The target is a universal stress protein from Alphaproteobacteria, or possibly one domain of it, with the sequence: MYKHIMICTDGSELADKGVEHGLALAGQLGAKVTVLSVTEPLEPHVIQAAIHAGVDDPVIRYDQQIDEEMQRRFATITERAASYGVPLELVHEIDDFPAETIVRSARLKDCDLIVMSSHGRRGVQRLLLGSQTAEVVTHSQIPVLIVR

The starting binder is a minibinder of 83 residues: EKEVILTFSKKELLEEIEKSENGKYFIKKVKLDSGKEVLLQISKSRDNQLYFQAFLIEDGELVEVPVVVDKNGKVIVLLIIKN

Co-folded model of the target and the binder:
Amino acid sequence: MYKHIMICTDGSELADKGVEHGLALAGQLGAKVTVLSVTEPLEPHVIQAAIHAGVDDPVIRYDQQIDEEMQRRFATITERAASYGVPLELVHEIDDFPAETIVRSARLKDCDLIVMSSHGRRGVQRLLLGSQTAEVVTHSQIPVLIVR
Amino acid sequence: EKEVILTFSKKELLEEIEKSENGKYFIKKVKLDSGKEVLLQISKSRDNQLYFQAFLIEDGELVEVPVVVDKNGKVIVLLIIKN
């Protein structure tokens, strides 16, 4: 049924459940997987506040931390994908609009399923779905599997 | 390790966002018991739902940390234990 599954993760604990579910499903179906992580640039006022708090060049420091995190995240996912025998592509995009990036990337890569968690790293007040997941569900033209 | 960094009234935070320069978010600096600082980004959606993002400042580094909002309106950061 599904031949190319996009798994979206922001590295949160709940997103790890989404990765595990998506990899297991792909293994059962003989599907290939693209794992996508989208990160946002710092907001200007966060940069200003960090400078005021004594952080030298916050953009460079933050970019380095993101790079290190992506390396760890992708290494872990590679190990998990190997246990399921799943062909894997790993993608990191930087964009102000993560939900739009997810939907567009799935279309351009001809994915036929998006797998993501109900919530991510942002704190939200008692919503069924986090803001990015809700946006993906609203705008996706392909099925979305939400892992809770 | 978890640390509560803010207990909030939705009305008060929405009012602060309305008074902000951009009308979309503002930054609150919070000092932890350890002496470390967190920059808390407090934002609203079009539906006036609040969401939070946190950045830990430690040793000249800026690191995003996960945020949870509990049922009582407490904003909690999830910190990596460093020893």
């Amino acid at each position: 049924m599904y031949k190319h599954i996009m798994i979206c993760t922001d590295g949160s604990e709940l997103a790890d459940k989404g990765v595990e579910h998506g990899l297991a499903l792909a293994g059962q179906l003989g599907a290939k997987v693209t794992v996508l992580s989208v990160t946002e640039p710092l907001e200007p006022h966060v940069i200003q506040a960090a400078i005021h708090a004594g952080v030298d060049d916050p953009v460079i420091r933050y970019d380095q931390q993101i790079d290190e995190e992506m390396q760890r995240r992708f290494a872990t996912i590679t190990e998990r994908a190997a246990s399921y025998g799943v062909p894997l592509e790993l993608v990191h995009e930087i964009d102000d609009f993560p939900a739009e990036t997810i939907v567009r990337s799935a279309r351009l890569k001809d994915c036929d399923l998006i797998v993501m968690s109900s919530h991510g790293r942002r704190g939200v007040q008692r919503l069924l779905l986090g803001s990015q997941t809700a946006e993906v569900v609203t705008h996706s033209q392909i099925p979305v599997l939400i892992v809770r | 390790e978890k640390e509560v960094i803010l207990t909030f009234s939705k009305k008060e935070l929405l009012e602060e966002i309305e008074k902000s320069e951009n009308g979309k978010y503002f930054i609150k600096k919070v000092k932890l018991d350890s002496g470390k600082e967190v920059l808390l980004q407090i934002s609203k959606s079009r539906d006036n739902q609040l969401y939070f993002q946190a950045f830990l400042i430690e040793d000249g580094e800026l690191v995003e940390v996960p945020v949870v909002v509990d049922k009582n309106g407490k904003v909690i950061v999830l910190l990596i234990i460093k020893n």

The site has two parts. One is a largely helical surface, where target Leu42, His45, Val46, Ala49, Ala50 and Tyr62 lie near the polar Arg61 and Gln65. The other is the target segment from Arg121 to Arg126, which includes a short strand. Nothing here has been tested at the bench, and all structures and binding outcomes come from computation. Each step alters the template, the best design so far, and is compared with it; changes always refer to the binder.

The first step combines p.Lys10Leu, at a helical position with no steady target contact, and p.Glu61Arg, in the fifth strand. Glu61 forms a salt bridge with target Arg61 and a hydrogen bond with target Gln65. Predicted binding is weaker, and the variant has no reliable pose. Placing arginine opposite arginine probably turns attraction into repulsion.

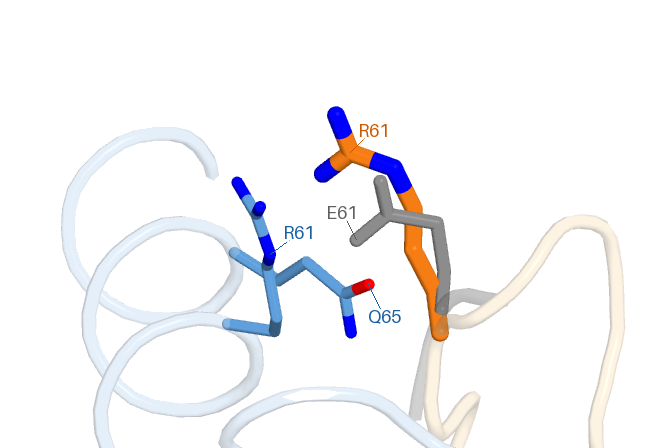
The p.Glu61Arg change beside target Arg61 and Gln65, with the old side chain gray, the new one orange and target residues blue. Only one of the repeated predictions is pictured each time, with dashes for its possible hydrogen bonds; some don't hold up in repeat predictions, and the text doesn't count them.

Next come p.Glu21Asn, p.Tyr51Pro and p.Gln53Phe. Glu21 hydrogen-bonds from a loop to target His45, while in the fourth strand Tyr51 rests on target Arg122 and Gln53 grazes it. Computed binding goes down sharply, leaving the binder's placement uncertain. Proline lacks a backbone NH and may disrupt the strand, although the other changes could contribute.

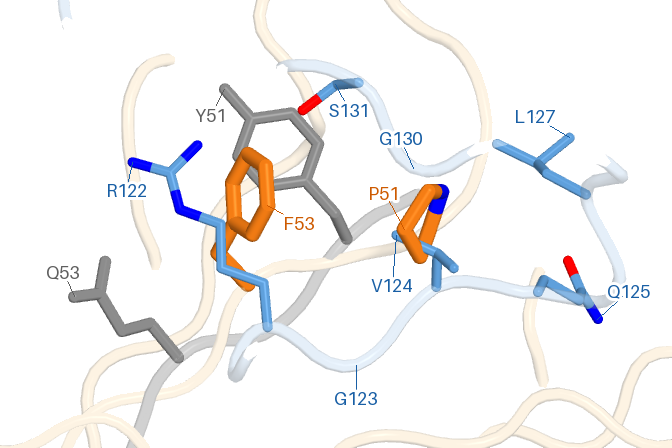
The p.Tyr51Pro and p.Gln53Phe changes, overlaid on the template's pose near target Arg122 to Gln125.

The third step makes p.Phe55Lys, p.Glu64Val and p.Pro66Ala. Phe55, in the fourth strand, lies against target Leu42, Val46 and Tyr62. Glu64 holds target Arg121 by a salt bridge and a backbone hydrogen bond, and Pro66 leans on the same arginine. The variant is far inferior by the score and cannot be placed with confidence. A charge entering a hydrophobic patch and the loss of an ion pair are both plausible causes.

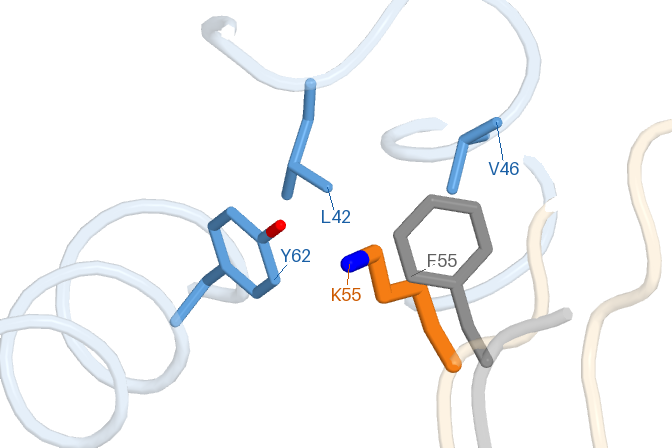
The p.Phe55Lys change, overlaid on the template's pose beside target Leu42, Val46 and Tyr62.

With p.Asn22Thr and p.Val69Ala, the residues replaced are a loop asparagine hydrogen-bonded to target His45 and a sixth-strand valine covering target Gly123, Val124 and Gln125. The pair is expected to reduce affinity. Thr22 only brushes His45, Ala69 has no steady partner, and binder Phe52 loses its backbone bond to target Gly123. Alanine may be too small to support this edge of the interface.

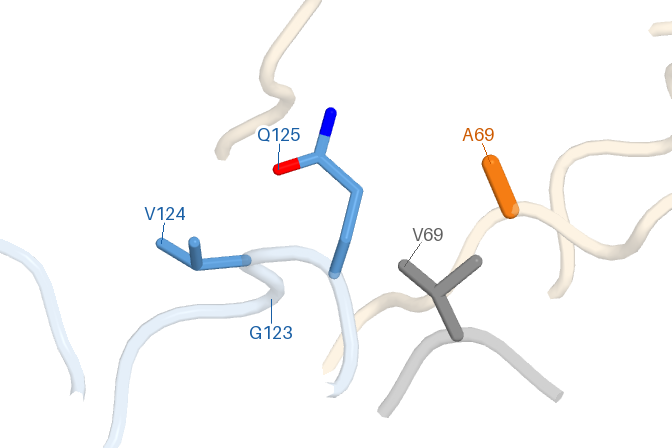
The p.Val69Ala change with target Gly123, Val124 and Gln125.

The changes p.Gln41Leu and p.Phe55Leu act on the helical side. Gln41, in the third strand, has marginal contact with target Glu43 and Val46, and Phe55 covers the Leu42, Val46 and Tyr62 patch. Together they are predicted to be severely damaging, and no dependable pose emerges. Hydrophobicity alone may not replace the broad ring at position 55, though the change at 41 confounds this reading.

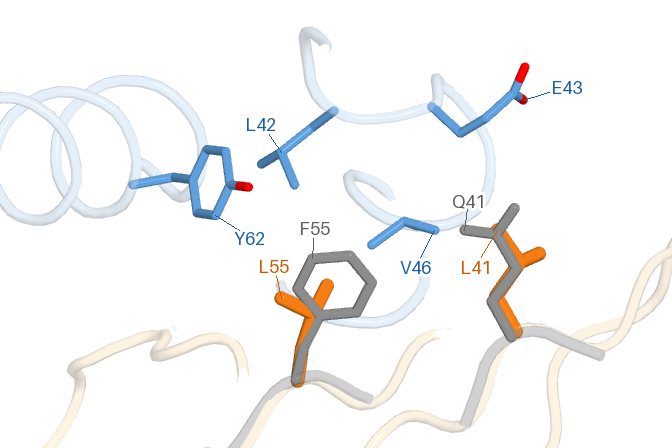
The p.Phe55Leu and p.Gln41Leu changes among target Leu42, Glu43, Val46 and Tyr62.

Step six introduces p.Arg46His, p.Val65Glu and p.Val67Asp. Of the two loop residues, Arg46 has no lasting contact and Val65 just reaches target Arg121. Val67, in the sixth strand, bonds backbone to backbone with Arg121 and sits on target Gly123. Predicted binding is much weaker, with no trustworthy pose. Aspartate is a poor strand former, which may outweigh any attraction to the nearby arginines.

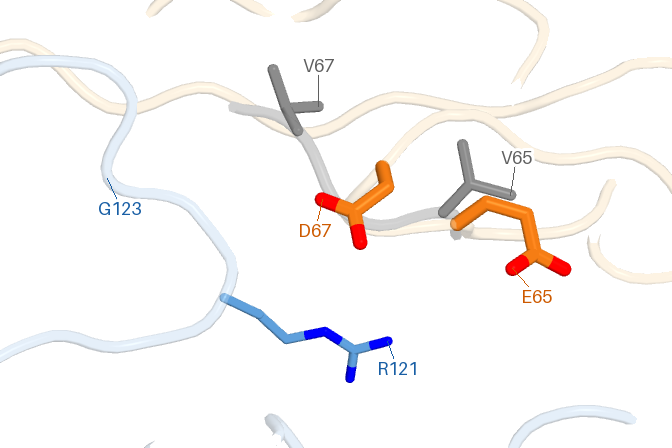
The p.Val67Asp and p.Val65Glu changes near target Arg121 and Gly123.

In the fifth strand, p.Glu61Asp shortens the acid paired with target Arg61, and p.Leu62Ile alters a residue touching target Leu42, Ala50 and Tyr62. This step is expected to enhance affinity, and the variant becomes the template. Asp61 keeps the salt bridge and lies against target Gln65, Ile62 exchanges Ala50 for target Pro58, and binder Asp70 gains a backbone hydrogen bond to target Gln125. Isoleucine's preference for strands and the shorter acid may together give a closer fit.

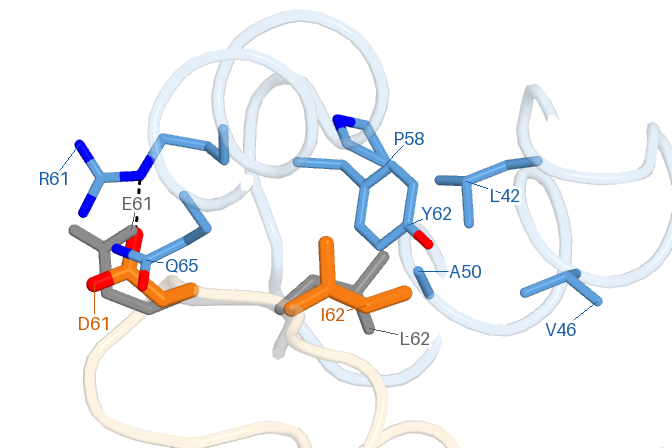
The p.Leu62Ile and p.Glu61Asp changes with target Leu42, Ala50, Pro58, Arg61, Tyr62 and Gln65.

The following step pairs p.Leu39Phe with p.Gln49Arg. Leu39, in the third strand, rests on target Ala49 and Ala50, whereas Gln49, in the fourth, scarcely meets target Gln125 and Leu127. Computed binding falls steeply and the pose becomes unreliable. The ring may crowd the two alanines, or the new arginine may be repelled by the basic target segment.

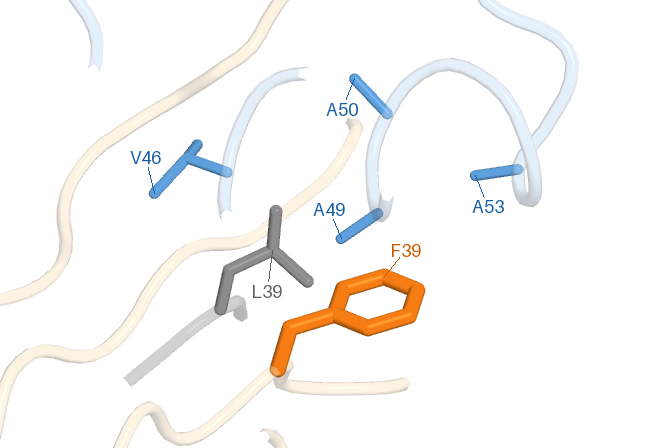
The p.Leu39Phe change facing target Val46, Ala49, Ala50 and Ala53.

The same leucine is replaced in p.Leu39Val, alongside p.Phe52Gln and p.Val63Thr. Phe52 touches target Gly123 and bonds to its backbone, and Val63 skims target Tyr62 and Gln65. By the score this variant is greatly inferior, and its position is unresolved. Valine may fall short of the alanines, while two polar substitutions in strands could loosen the binder's sheet.

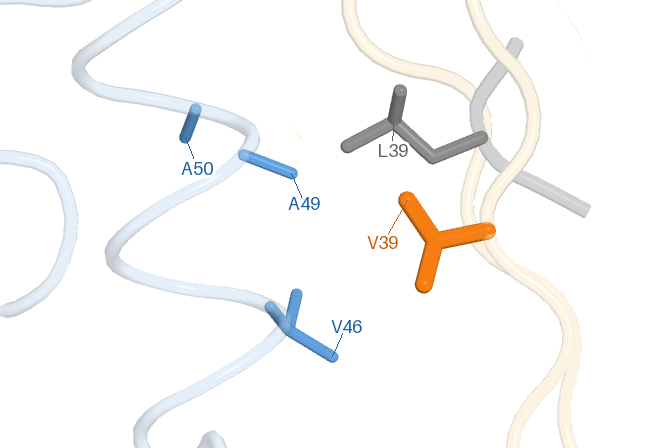
The p.Leu39Val change facing target Val46, Ala49 and Ala50.

In step ten, p.Asp61Glu restores the longer acid opposite target Arg61 and Gln65, and p.Pro66Ala removes the loop proline resting on target Arg121. A large reduction in affinity is expected. Glu61 retains the salt bridge but not the Gln65 contact, Ala66 has no steady partner, and binder Phe52 loses its backbone bond to target Gly123. Since glutamate served in the starting design, suspicion falls more on the proline, whose rigidity may orient the following strand.

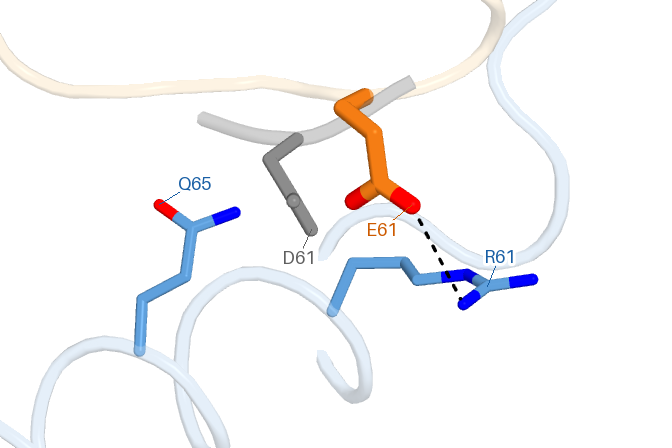
The p.Asp61Glu change with target Arg61 and Gln65.

Two isoleucines enter with p.Gly60Ile and p.Val63Ile. Gly60 makes a backbone hydrogen bond from its loop to target Arg61, and Val63 lightly touches target Tyr62 and Gln65. The model predicts heavy damage to binding and settles on no firm pose. The turn may need a backbone shape that glycine adopts more easily than a branched residue.

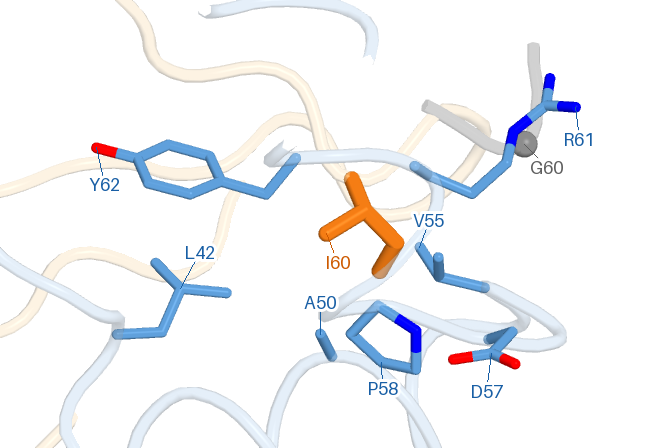
The p.Gly60Ile change, overlaid on the template's pose near target Pro58, Arg61 and Tyr62.

The next changes are p.Ile27Trp, at a second-strand residue lying on target His45, and p.Ile62Thr, at the residue contacting target Leu42, Pro58 and Tyr62. Predicted binding is far weaker, without a credible pose. Threonine brings a smaller, polar group to a hydrophobic patch, and tryptophan may be too bulky for its place.

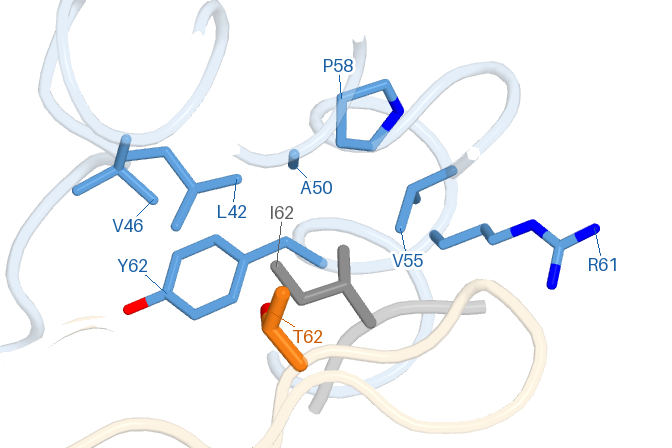
The p.Ile62Thr change with target Leu42, Pro58 and Tyr62 and their neighbors.

Step thirteen joins p.Tyr51Phe to p.Val69Lys, replacing residues that lie on target Arg122 and on target Gly123 to Gln125, respectively. Computed binding drops markedly. Phe51 makes no steady contact, Lys69 hardly reaches target Val124, and the backbone bonds from binder Phe52 and Val67 to the target disappear. A long cation probably suits this arginine-rich strand less well than a compact valine.

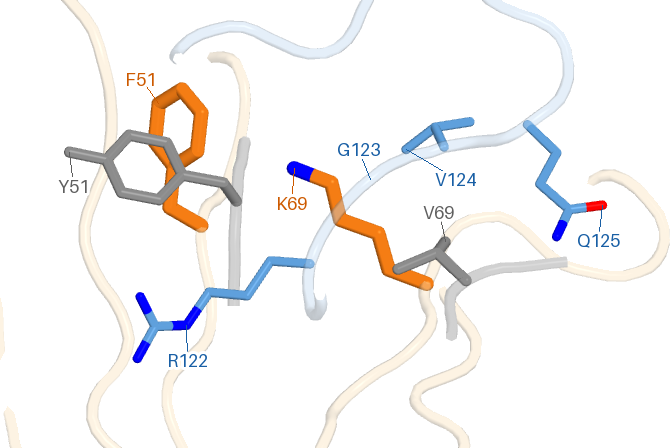
The p.Tyr51Phe and p.Val69Lys changes along target Arg122 to Gln125.

The changes p.Gln41Asn, p.Tyr51Leu and p.Val67Ile span both parts of the site. Gln41 grazes target Glu43 and Val46, Tyr51 lies on target Arg122, and Val67 meets target Arg121 and Gly123. The combination is predicted to be advantageous and is carried forward. Asn41 hydrogen-bonds to target His45 and touches Val46, while binder Glu21 releases His45. Ile67 pairs with the backbones of both Arg121 and Gly123 and rests on Arg122, which also gains a salt bridge from binder Glu64. Leu51 has no steady contact and binder Phe52 leaves Gly123, so the gain may reflect closer pairing through the sixth strand, the new His45 bond, or both.

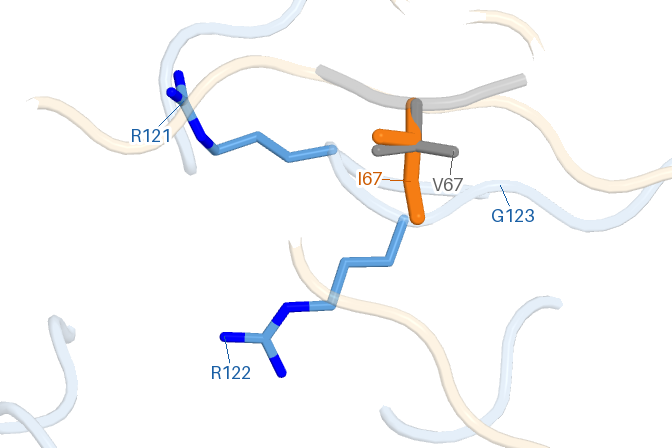
The p.Val67Ile change with target Arg121, Arg122 and Gly123.

On this template, p.Phe55Lys is combined with p.Val69Ser. Phe55 still covers target Leu42, Val46 and Tyr62, and Val69 now bonds to the backbones of target Gly123 and Gln125. The result is much inferior by the score. The binder adopts a different pose, with Lys55 lacking a steady partner and Ser69 lying against target Val55. Weakening both parts of the interface at once probably lets it move.

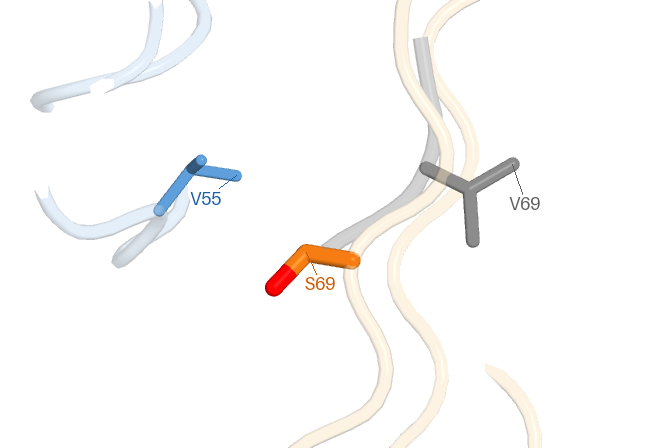
The p.Val69Ser change near target Val55, with the template overlaid on the variant's pose.

Step sixteen comprises p.Glu37Met, p.Ile62Val and p.Ile67Phe. Glu37, in the third strand, brushes target Ala53; Ile62 touches target Leu42, Pro58 and Tyr62; and Ile67 pairs with the target strand. Computed binding goes down. Met37 has no steady contact, Val62 keeps only Pro58, and Phe67 stays on target Arg122 but loses both backbone bonds. Valine appears too short to fill its patch, and the ring may hold the strands apart.

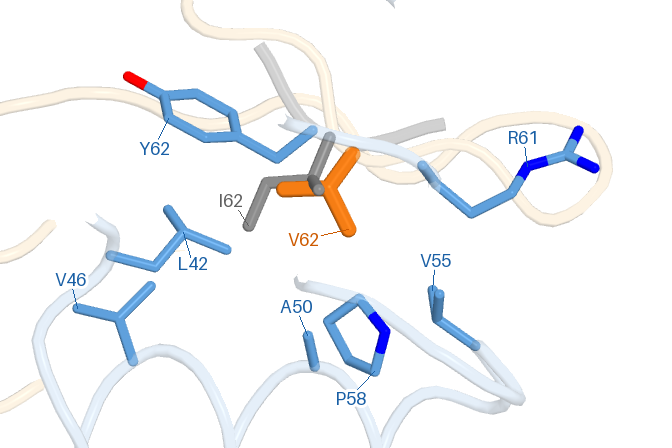
The p.Ile62Val change with target Leu42, Pro58 and Tyr62 and the surrounding residues.

Then p.Val69Thr alters the residue paired with target Gly123 and Gln125, and p.Ile76Lys a seventh-strand residue with no steady target contact. Predicted binding is stronger, making this variant the template. Thr69 keeps both backbone bonds, Lys76 stays clear of the target, and binder Asn72 loses its contact with target Arg126. These contacts do not explain the gain. Threonine does, however, share valine's β-branched shape, which alanine, lysine and serine lack.

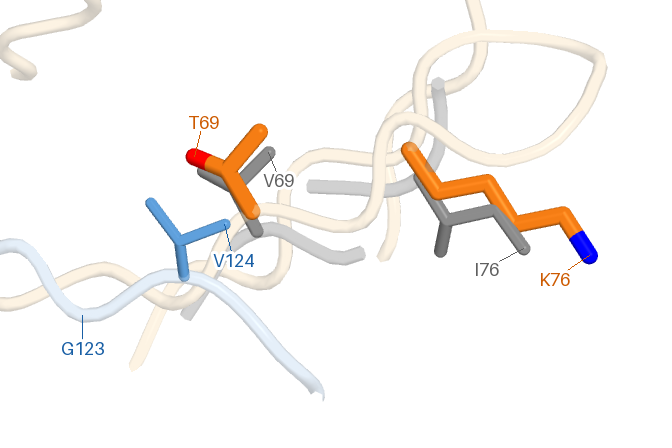
The p.Val69Thr and p.Ile76Lys changes, shown with target Gly123 and Val124.

A further step makes p.Glu1Lys, p.Glu64Asp and p.Pro66Tyr. Glu1 lies near the like-charged target Glu13, Glu64 engages target Arg121 and Arg122, and Pro66 rests on Arg121. These changes are expected to reduce affinity greatly. The pose shifts, none of the new residues holds a steady contact, and binder Ile62 leaves target Leu42 and Pro58. Losing the reach of Glu64 and the ring of Pro66 probably outweighs any relief of repulsion.

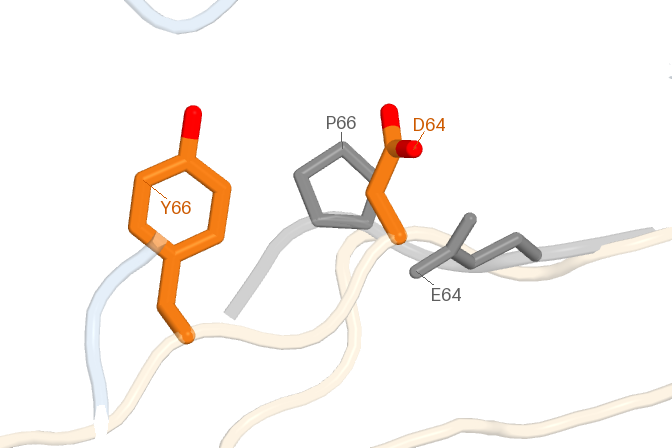
The p.Glu64Asp and p.Pro66Tyr changes, with the template overlaid on the variant's pose and no target residue near enough to draw.

The best design carries p.Gln41Asn, p.Tyr51Leu, p.Glu61Asp, p.Leu62Ile, p.Val67Ile, p.Val69Thr and p.Ile76Lys. It is far superior to the start by the score, and its interface is modelled with confidence. Its sequence is: EKEVILTFSKKELLEEIEKSENGKYFIKKVKLDSGKEVLLNISKSRDNQLLFQAFLIEDGDIVEVPIVTDKNGKVKVLLIIKN

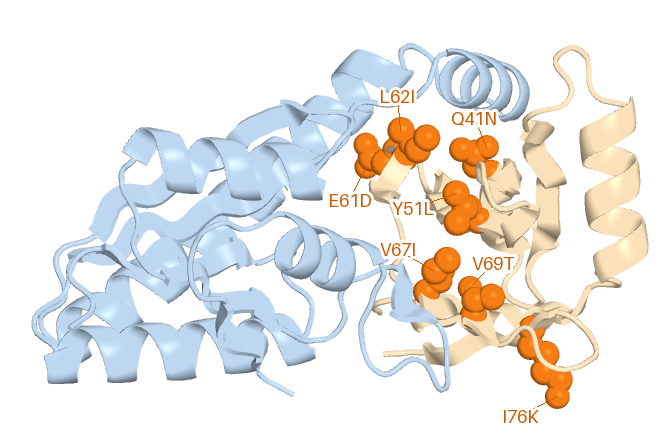
The final complex, with the target pale blue, the binder pale orange and side chains that differ from the start as orange spheres.

Because the changes came in groups, preferences at single positions remain inferences. On the helical surface, the predictions favor close hydrophobic cover: binder Phe55 over target Leu42, Val46 and Tyr62, Ile62 against Leu42, Pro58 and Tyr62, and Leu39 over Ala49 and Ala50. Beside these, they favor binder Ile27 and Asn41 at target His45, and Gly60 followed by a short acid opposite target Arg61.

Along target Arg121 to Arg126, they favor backbone pairing through β-branched residues, binder Ile67 and Thr69, with Pro66 leading into the strand and Glu64 and Asp70 meeting the arginines. They argue against positive charge facing those arginines or target Arg61, smaller or polar residues at 55 and 62, bulky rings at 39 and 67, and substitutions likely to disturb the binder's strands or its glycine and proline loops.